# A nanobody against a DUF3168 domain-containing protein

The target is a DUF3168 domain-containing protein from Hyphomicrobiales.

Target sequence: MTLVRDIIARLLELQTVFKTVGGAADFSLIEKRRSGTPAAYVMVADEASGENERVTGRILQRLETDIAVVIVTDNLSGARMGQAADDIEGLKAFVRARLIGFEPSDAAEPVSHISGDLIKAHGGAVWFEDRYSVPTYLEEQP

Starting nanobody, numbered sequentially rather than by an antibody scheme: QVQLVETGGGLVQPGGSLRLSCTASGFTGRIDYMTWYRQAPGKQRELVAVIIPILNYTNYTDSVRGRFTISRDNTKNMVYLQMNSLKPEDTAVYYCNVNGRSSWGQGTQVTVSS

Here is the predicted structure of the unmutated complex.
């Protein structure tokens, strides 16, 4: 879970625009808790192992890890036109600016963006999912 | 399609100032955010500053905070980096980037030496 913790910490660094940044457990409870918005939730969305890369010796496999960042805001109205900080397009830009090129401690390569999808938008709330590639390695222990 | 041109670099003494400009041509979409990166010889390209216009947000890497200012001309597709109190450690090729795209300009050399 080092990847998720590193990404959460990166999104919480000084001058963050998010009131809340949490993990999968926090996201699963979002309707029962009134967490502050704008919020971001970071979780592993998918993992796929490559083949062993060594001809001899201990197993070494590349792990392709996809990280989902779910952005939640509850401010869509023009009545809040002076509060640009809650704009979903700006929140997407903020996450991308902090994560694209970031190198978590266990990452094999810098974080890259895969896709973005609107999850839902109703009742004055917007839920948007950005996906990021964060490859790592799995290695046989002595 | 999108072409980035960085200008304004040069040789300057420690404590001096430079203003870098970045022009994005061939671009017809919205600029969601712009960044300045720098790369010293033999080192990885590192983030220096970011601007997110719709949020009225700017931020900087710690080593330049308080000395560098990123800004944008809303009437042109131009972004600036004002660099004050320059140090030898700031010597690098400076690159701008738009929306995290993989295309890069030639960069502009900044050299700070006594």
């Amino acid at each position: 879970m080092t990847l998720v913790r590193d990404i959460i910490a990166r999104l919480l660094e000084l001058q963050t625009v998010f009131k809340t940044v949490g993990g999968a457990a926090d996201f699963s409870l979002i309707e029962k808790r009134r967490s502050g918005t704008p919020a971001a939730y970071v979780m592993v969305a998918d993992e796929a192992s490559g083949e062993n890369e060594r001809v001899t010796g201990r197993i070494l496999q590349r792990l392709e890890t996809d990280i989902a960042v779910v952005i939640v805001t509850d401010n869509l109205s023009g009545a809040r036109m002076g509060q640009a900080a809650d704009d979903i397009e700006g929140l997407k830009a903020f996450v991308r600016a902090r994560l694209i090129g970031f190198e978590p401690s266990d990452a094999a390569e810098p974080v890259s963006h895969i896709s973005g999808d609107l999850i839902k938008a109703h009742g004055g709330a917007v839920w948007f999912e950005d996906r990021y590639s964060v490859p790592t390695y799995l290695e046989e222990q002595p | 399609q999108v072409q980035l041109v960085e200008t304004g670099g040069g040789l300057v003494q420690p404590g001096g100032s430079l203003r870098l400009s970045c022009t994005a041509s061939g671009f017809t979409g919205r600029i969601d955010y712009m960044t300045w990166y720098r790369q010293a010889p033999g080192k990885q390209r590192e983030l220096v500053a970011v601007i997110i216009p719709i949020l009225n947000y700017t931020n900087y890497t710690d080593s330049v905070r308080g000395r560098f200012t990123i800004s944008r001309d809303n009437t042109k597709n131009m972004v600036y980096l004002q660099m004050n109190s320059l140090k030898p450690e700031d010597t690098a090729v400076y690159y701008c980037n738009v929306n995290g795209r993989s295309s890069w300009g030639q960069g502009t050399q900044v050299t700070v030496s006594s």

All structures and binding outcomes described here are computed predictions, and none comes from an experiment.

## 1. I52->V + Y57->H

Both replacements lie in the nanobody's CDR2. I52 rests against target A93 and F94, while Y57 contacts target Q15, V17 and F94 and hydrogen-bonds to R98 and the Q15 backbone. The mutant shows a large predicted loss, so the starting design remains the current lead. No reliable binding geometry emerges. Both side chains shrink, which may loosen the fit around target F94, but this mutant cannot separate their effects.

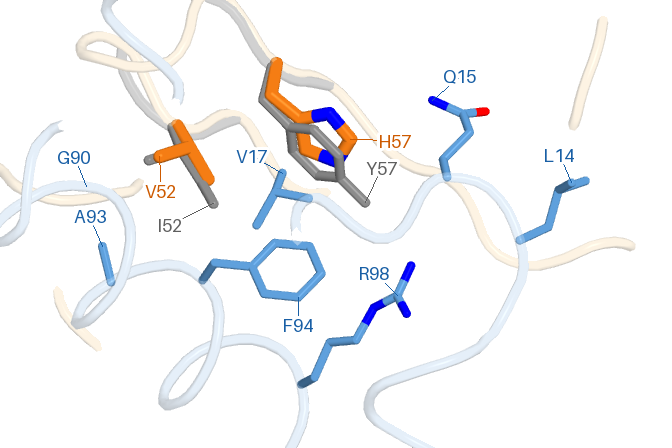
I52->V + Y57->H overlaid on the earlier design's pose near target Q15, A93 and F94, with old side chains gray, new ones orange and target residues blue. Dashes in these pictures mark polar contacts in a single prediction; a bond that most other predictions lack is treated as absent in the text.

## 2. I52->V + I54->L

The shortening of I52, beside target A93 and F94, is now paired with a replacement of CDR2 residue I54, which lies against target D87 and E89. A large loss is predicted, and the nanobody cannot be placed with confidence. Both replacements preserve hydrophobic character, which suggests that side-chain size or shape matters in this loop.

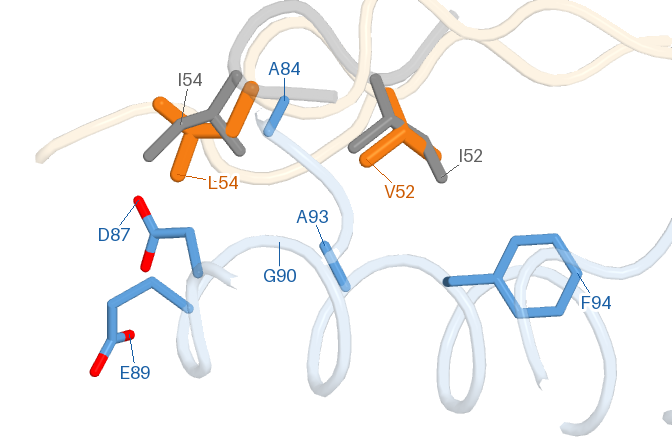
I52->V + I54->L with target D87, E89, A93 and F94.

## 3. Y57->H

Here Y57 changes alone, at the point where it links target Q15 and V17 with F94 and R98. The result is a predicted loss, with no dependable pose. Histidine is shorter and more polar than tyrosine and probably cannot supply the same combination of packing and hydrogen bonding. The loss is milder than in mutant 1, implying that I52->V adds a cost of its own there.

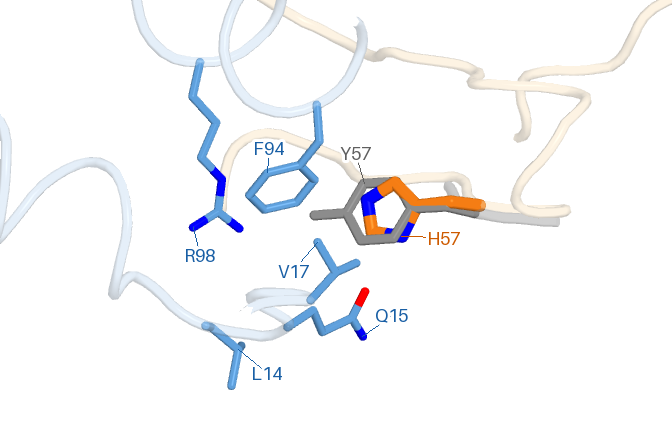
Y57->H among target L14, Q15, V17, F94 and R98.

## 4. T58->V

CDR2 residue T58 hydrogen-bonds through its backbone to target Q15, and valine exchanges its hydroxyl for a methyl group. This brings a predicted loss. V58 makes no persistent target contact, neighboring Y57 loses its hydrogen bonds to target Q15 and R98, and the nanobody's N59 no longer leans on Q15. Since valine has the same backbone groups, the effect is probably indirect: threonine may help hold this stretch in position.

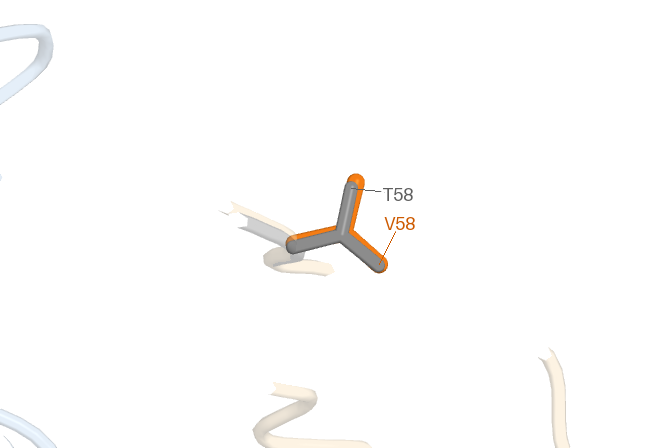
T58->V, with no target residue near enough to be shown.

## 5. Y33->W

In CDR1, Y33 lies along a target helix at A93, R96 and A97. Tryptophan gives a predicted gain, and this mutant becomes the current lead. W33 keeps those contacts and also reaches target I100. The small alanines probably leave room for a broad ring, allowing the indole to cover more nonpolar surface.

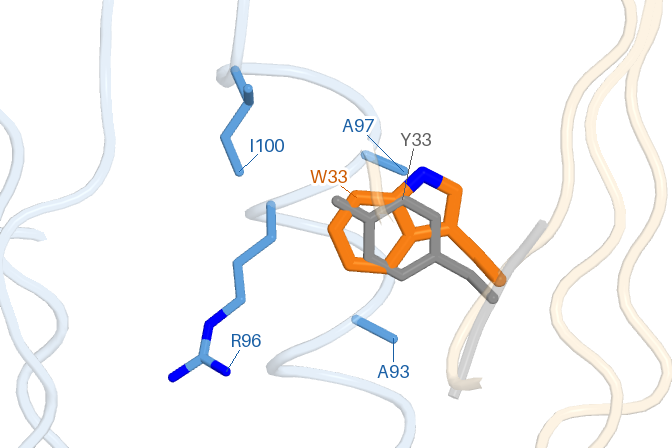
Y33->W beside target A93, R96, A97 and I100.

## 6. N59->L

With W33 carried forward, leucine replaces CDR2 residue N59, which hydrogen-bonds to the backbone of target L14 and touches Q15. The predicted loss is large. L59 contacts target L14, Q15 and R98, but its side chain cannot form the hydrogen bond. A bulky hydrocarbon may crowd this loop or cover polar groups without offering them a partner, so wider contact need not mean a better fit.

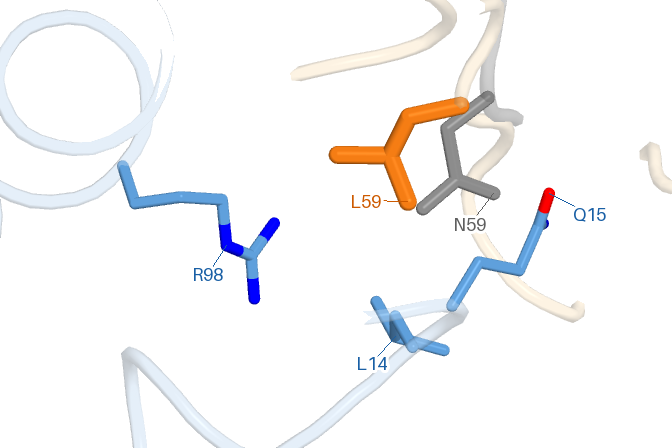
N59->L next to target L14, Q15 and R98.

## 7. D32->K

D32 in CDR1 only grazes target A93, and lysine reverses its charge. A large predicted loss follows, leaving no trustworthy pose. So faint an original contact does not explain the result. Aspartate might support the shape of CDR1 or contribute to longer-range electrostatics.

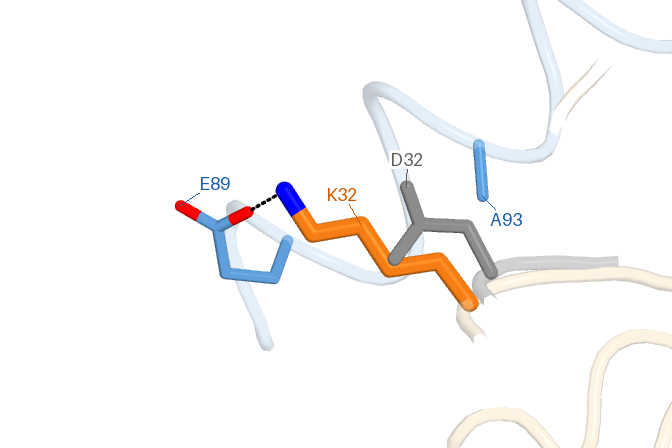
D32->K near target E89 and A93.

## 8. G100->L

The nanobody's G100, in CDR3, makes only marginal contact with target I100. Leucine here produces a large predicted loss, and the binding geometry becomes uncertain. Although a nearby isoleucine could be a hydrophobic partner, there may be no room for the added side chain, or CDR3 may need a backbone conformation that favors glycine.

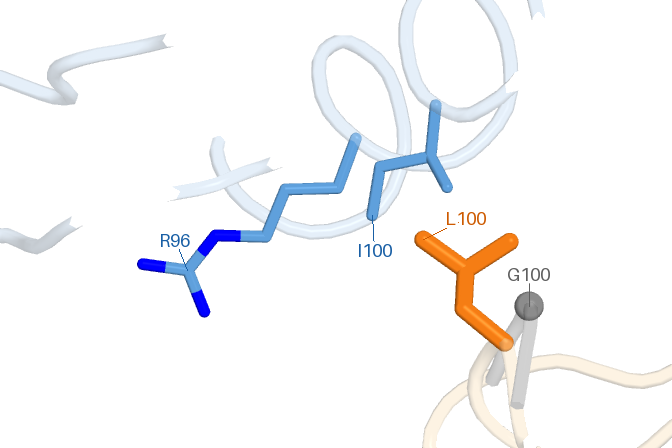
G100->L superimposed on the earlier design's pose, with target R96 and I100.

## 9. I54->L + N59->G

In the current lead, I54 meets target D87 and E89, while N59 hydrogen-bonds to the target's L14 backbone and touches Q15. Together the replacements yield a predicted gain, and both join W33 in the current lead.

L54 now sits against target E89 and G90, and G59 only brushes L14 and Q15. Elsewhere, the nanobody's L47 and V50 gain contact with target L14, and its L55 reaches V17. In exchange, Y57 gives up its packing against target Q15 and its hydrogen bond to R98, and framework R65 loses its hydrogen bond to Q15. Removing the side chain at position 59 may let the nanobody settle into better hydrophobic packing, although neither replacement is tested alone and the credit belongs to the pair.

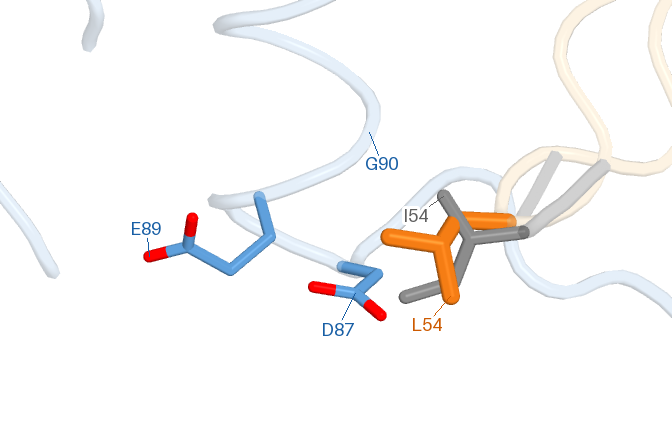
I54->L with target D87, E89 and G90.

## 10. D32->S + T58->D

Both positions are peripheral in the current lead, with D32 just reaching target A93 and T58 just reaching target Q15. The mutant registers a predicted loss. S32 and D58 retain the same faint contacts, which leave the result unexplained. As in mutants 4 and 7, an effect on the nanobody's own loop shape is possible, and here a negative charge also moves.

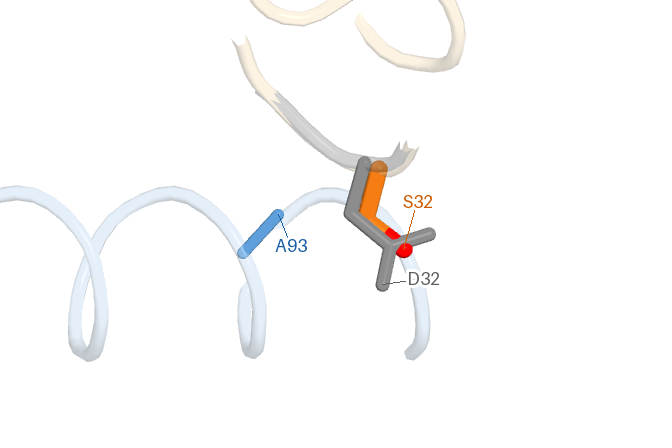
D32->S beside target A93.

## 11. I52->V + G59->A

This mutant trims I52, which contacts target A93 and F94, and adds a methyl group to G59, which skims target L14 and Q15. The outcome is a predicted loss. V52 touches target G90 in place of its former partners, A59 presses against L14 and Q15, and W33 loses target I100. Valine may be too short to reach F94, and alanine may hold the surfaces apart, but their contributions cannot be separated.

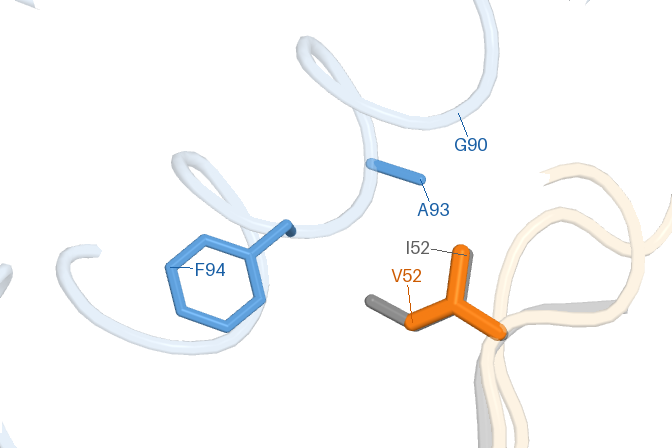
I52->V near target G90, A93 and F94.

## 12. I52->L

I52, still seated against target A93 and F94, is exchanged for its isomer. A loss is predicted. L52 touches the same residues, so the contacts alone offer no explanation. Isoleucine branches closer to the backbone than leucine and is longer than valine, a combination that may fit this helix surface more closely.

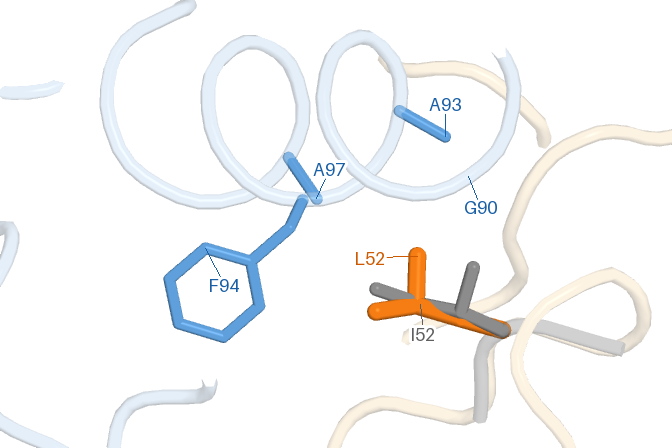
I52->L with target G90, A93, F94 and A97.

## 13. L55->Y

CDR2 residue L55 nestles among target V17, A85, G90 and L91. With tyrosine there is a large predicted loss, and no convincing arrangement of the complex is found. This mostly nonpolar site probably accommodates leucine but cannot take a longer, rigid ring tipped with a hydroxyl.

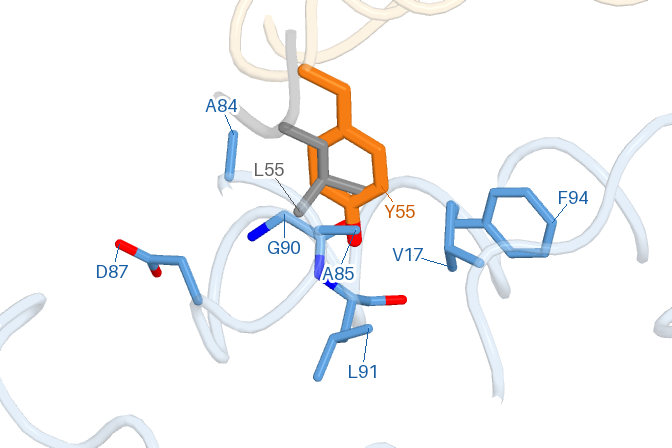
L55->Y among target V17, A85, G90 and L91.

## 14. Y57->M

In the current lead, Y57 hydrogen-bonds to the backbone of target L14 and Q15 and lies against V17 and F94. Methionine causes a large predicted loss. M57 preserves the contacts with V17 and F94, but the hydrogen bonds disappear, as does the contact between nanobody V50 and target L14. Hydrophobic contact alone appears insufficient at this position.

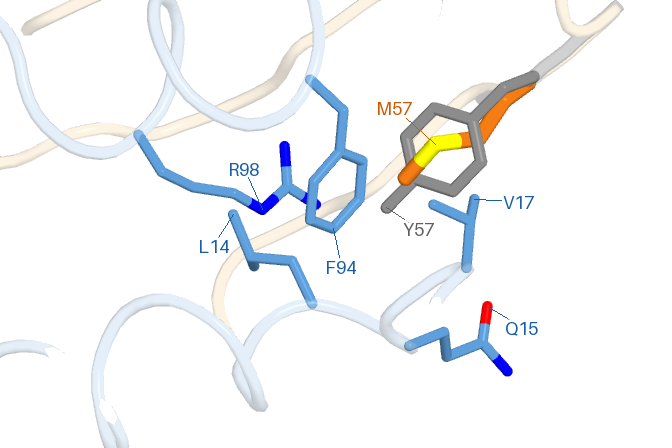
Y57->M with target L14, Q15, V17 and F94.

## 15. Y57->F + G59->Y

Phenylalanine removes the hydroxyl from Y57, the residue bonded to the target's L14 and Q15 backbone, while tyrosine adds a ring at G59, which lightly touches the same loop. The pair incurs a large predicted loss, with no reliable pose. Missing hydrogen bonds at position 57 and crowding at position 59 would each agree with earlier mutants, but neither is isolated here.

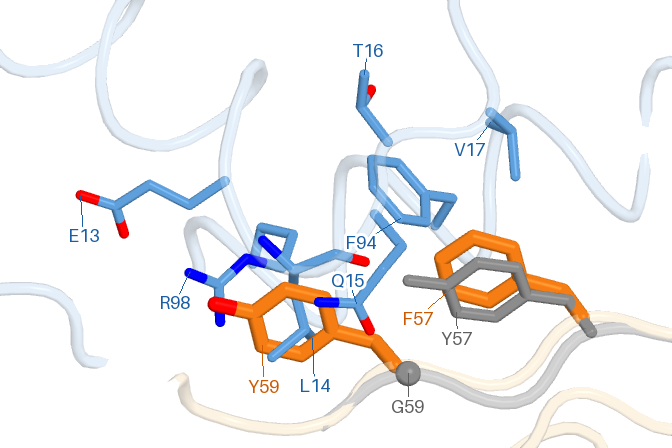
Y57->F + G59->Y overlaid on the earlier design's pose, with target E13 through V17, F94 and R98.

## The final design

The best design overall is mutant 9, which carries Y33->W + I54->L + N59->G. It shows a large predicted gain over the starting nanobody, and its interface is modelled with moderate confidence.

Final sequence: QVQLVETGGGLVQPGGSLRLSCTASGFTGRIDWMTWYRQAPGKQRELVAVIIPLLNYTGYTDSVRGRFTISRDNTKNMVYLQMNSLKPEDTAVYYCNVNGRSSWGQGTQVTVSS

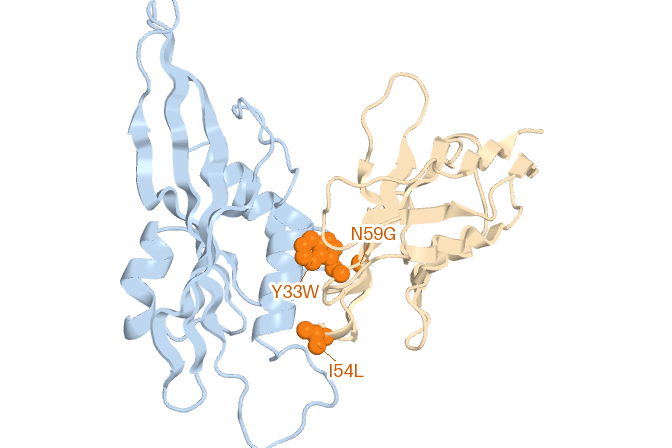
The whole final complex, with the target pale blue, the nanobody pale orange and the side chains that differ from the start as orange spheres.

## What this target wants from a binder

The predictions favor closely fitted hydrophobic side chains along the target helix from E89 to R98. At nanobody position 33 they prefer a broad tryptophan that covers target A93, R96 and A97 and extends to I100. They favor isoleucine at position 52, against target A93 and F94, and leucine at position 55, among V17, A85, G90 and L91. Nanobody R30 adds a modelled salt bridge to target E89, although no mutant tests it.

At the target's L14 to V17 loop, the predictions favor tyrosine at position 57, which combines ring packing with hydrogen bonds to the target backbone. Glycine at position 59 is favored together with leucine at 54, a pairing that brings nanobody L47 and V50 against target L14.

The predictions argue against bulky side chains at nanobody positions 59 and 100, tyrosine at 55, and even conservative replacements of I52. Y57 is best retained, and so are D32 and T58, whose replacements accompany predicted losses despite their limited contact with the target.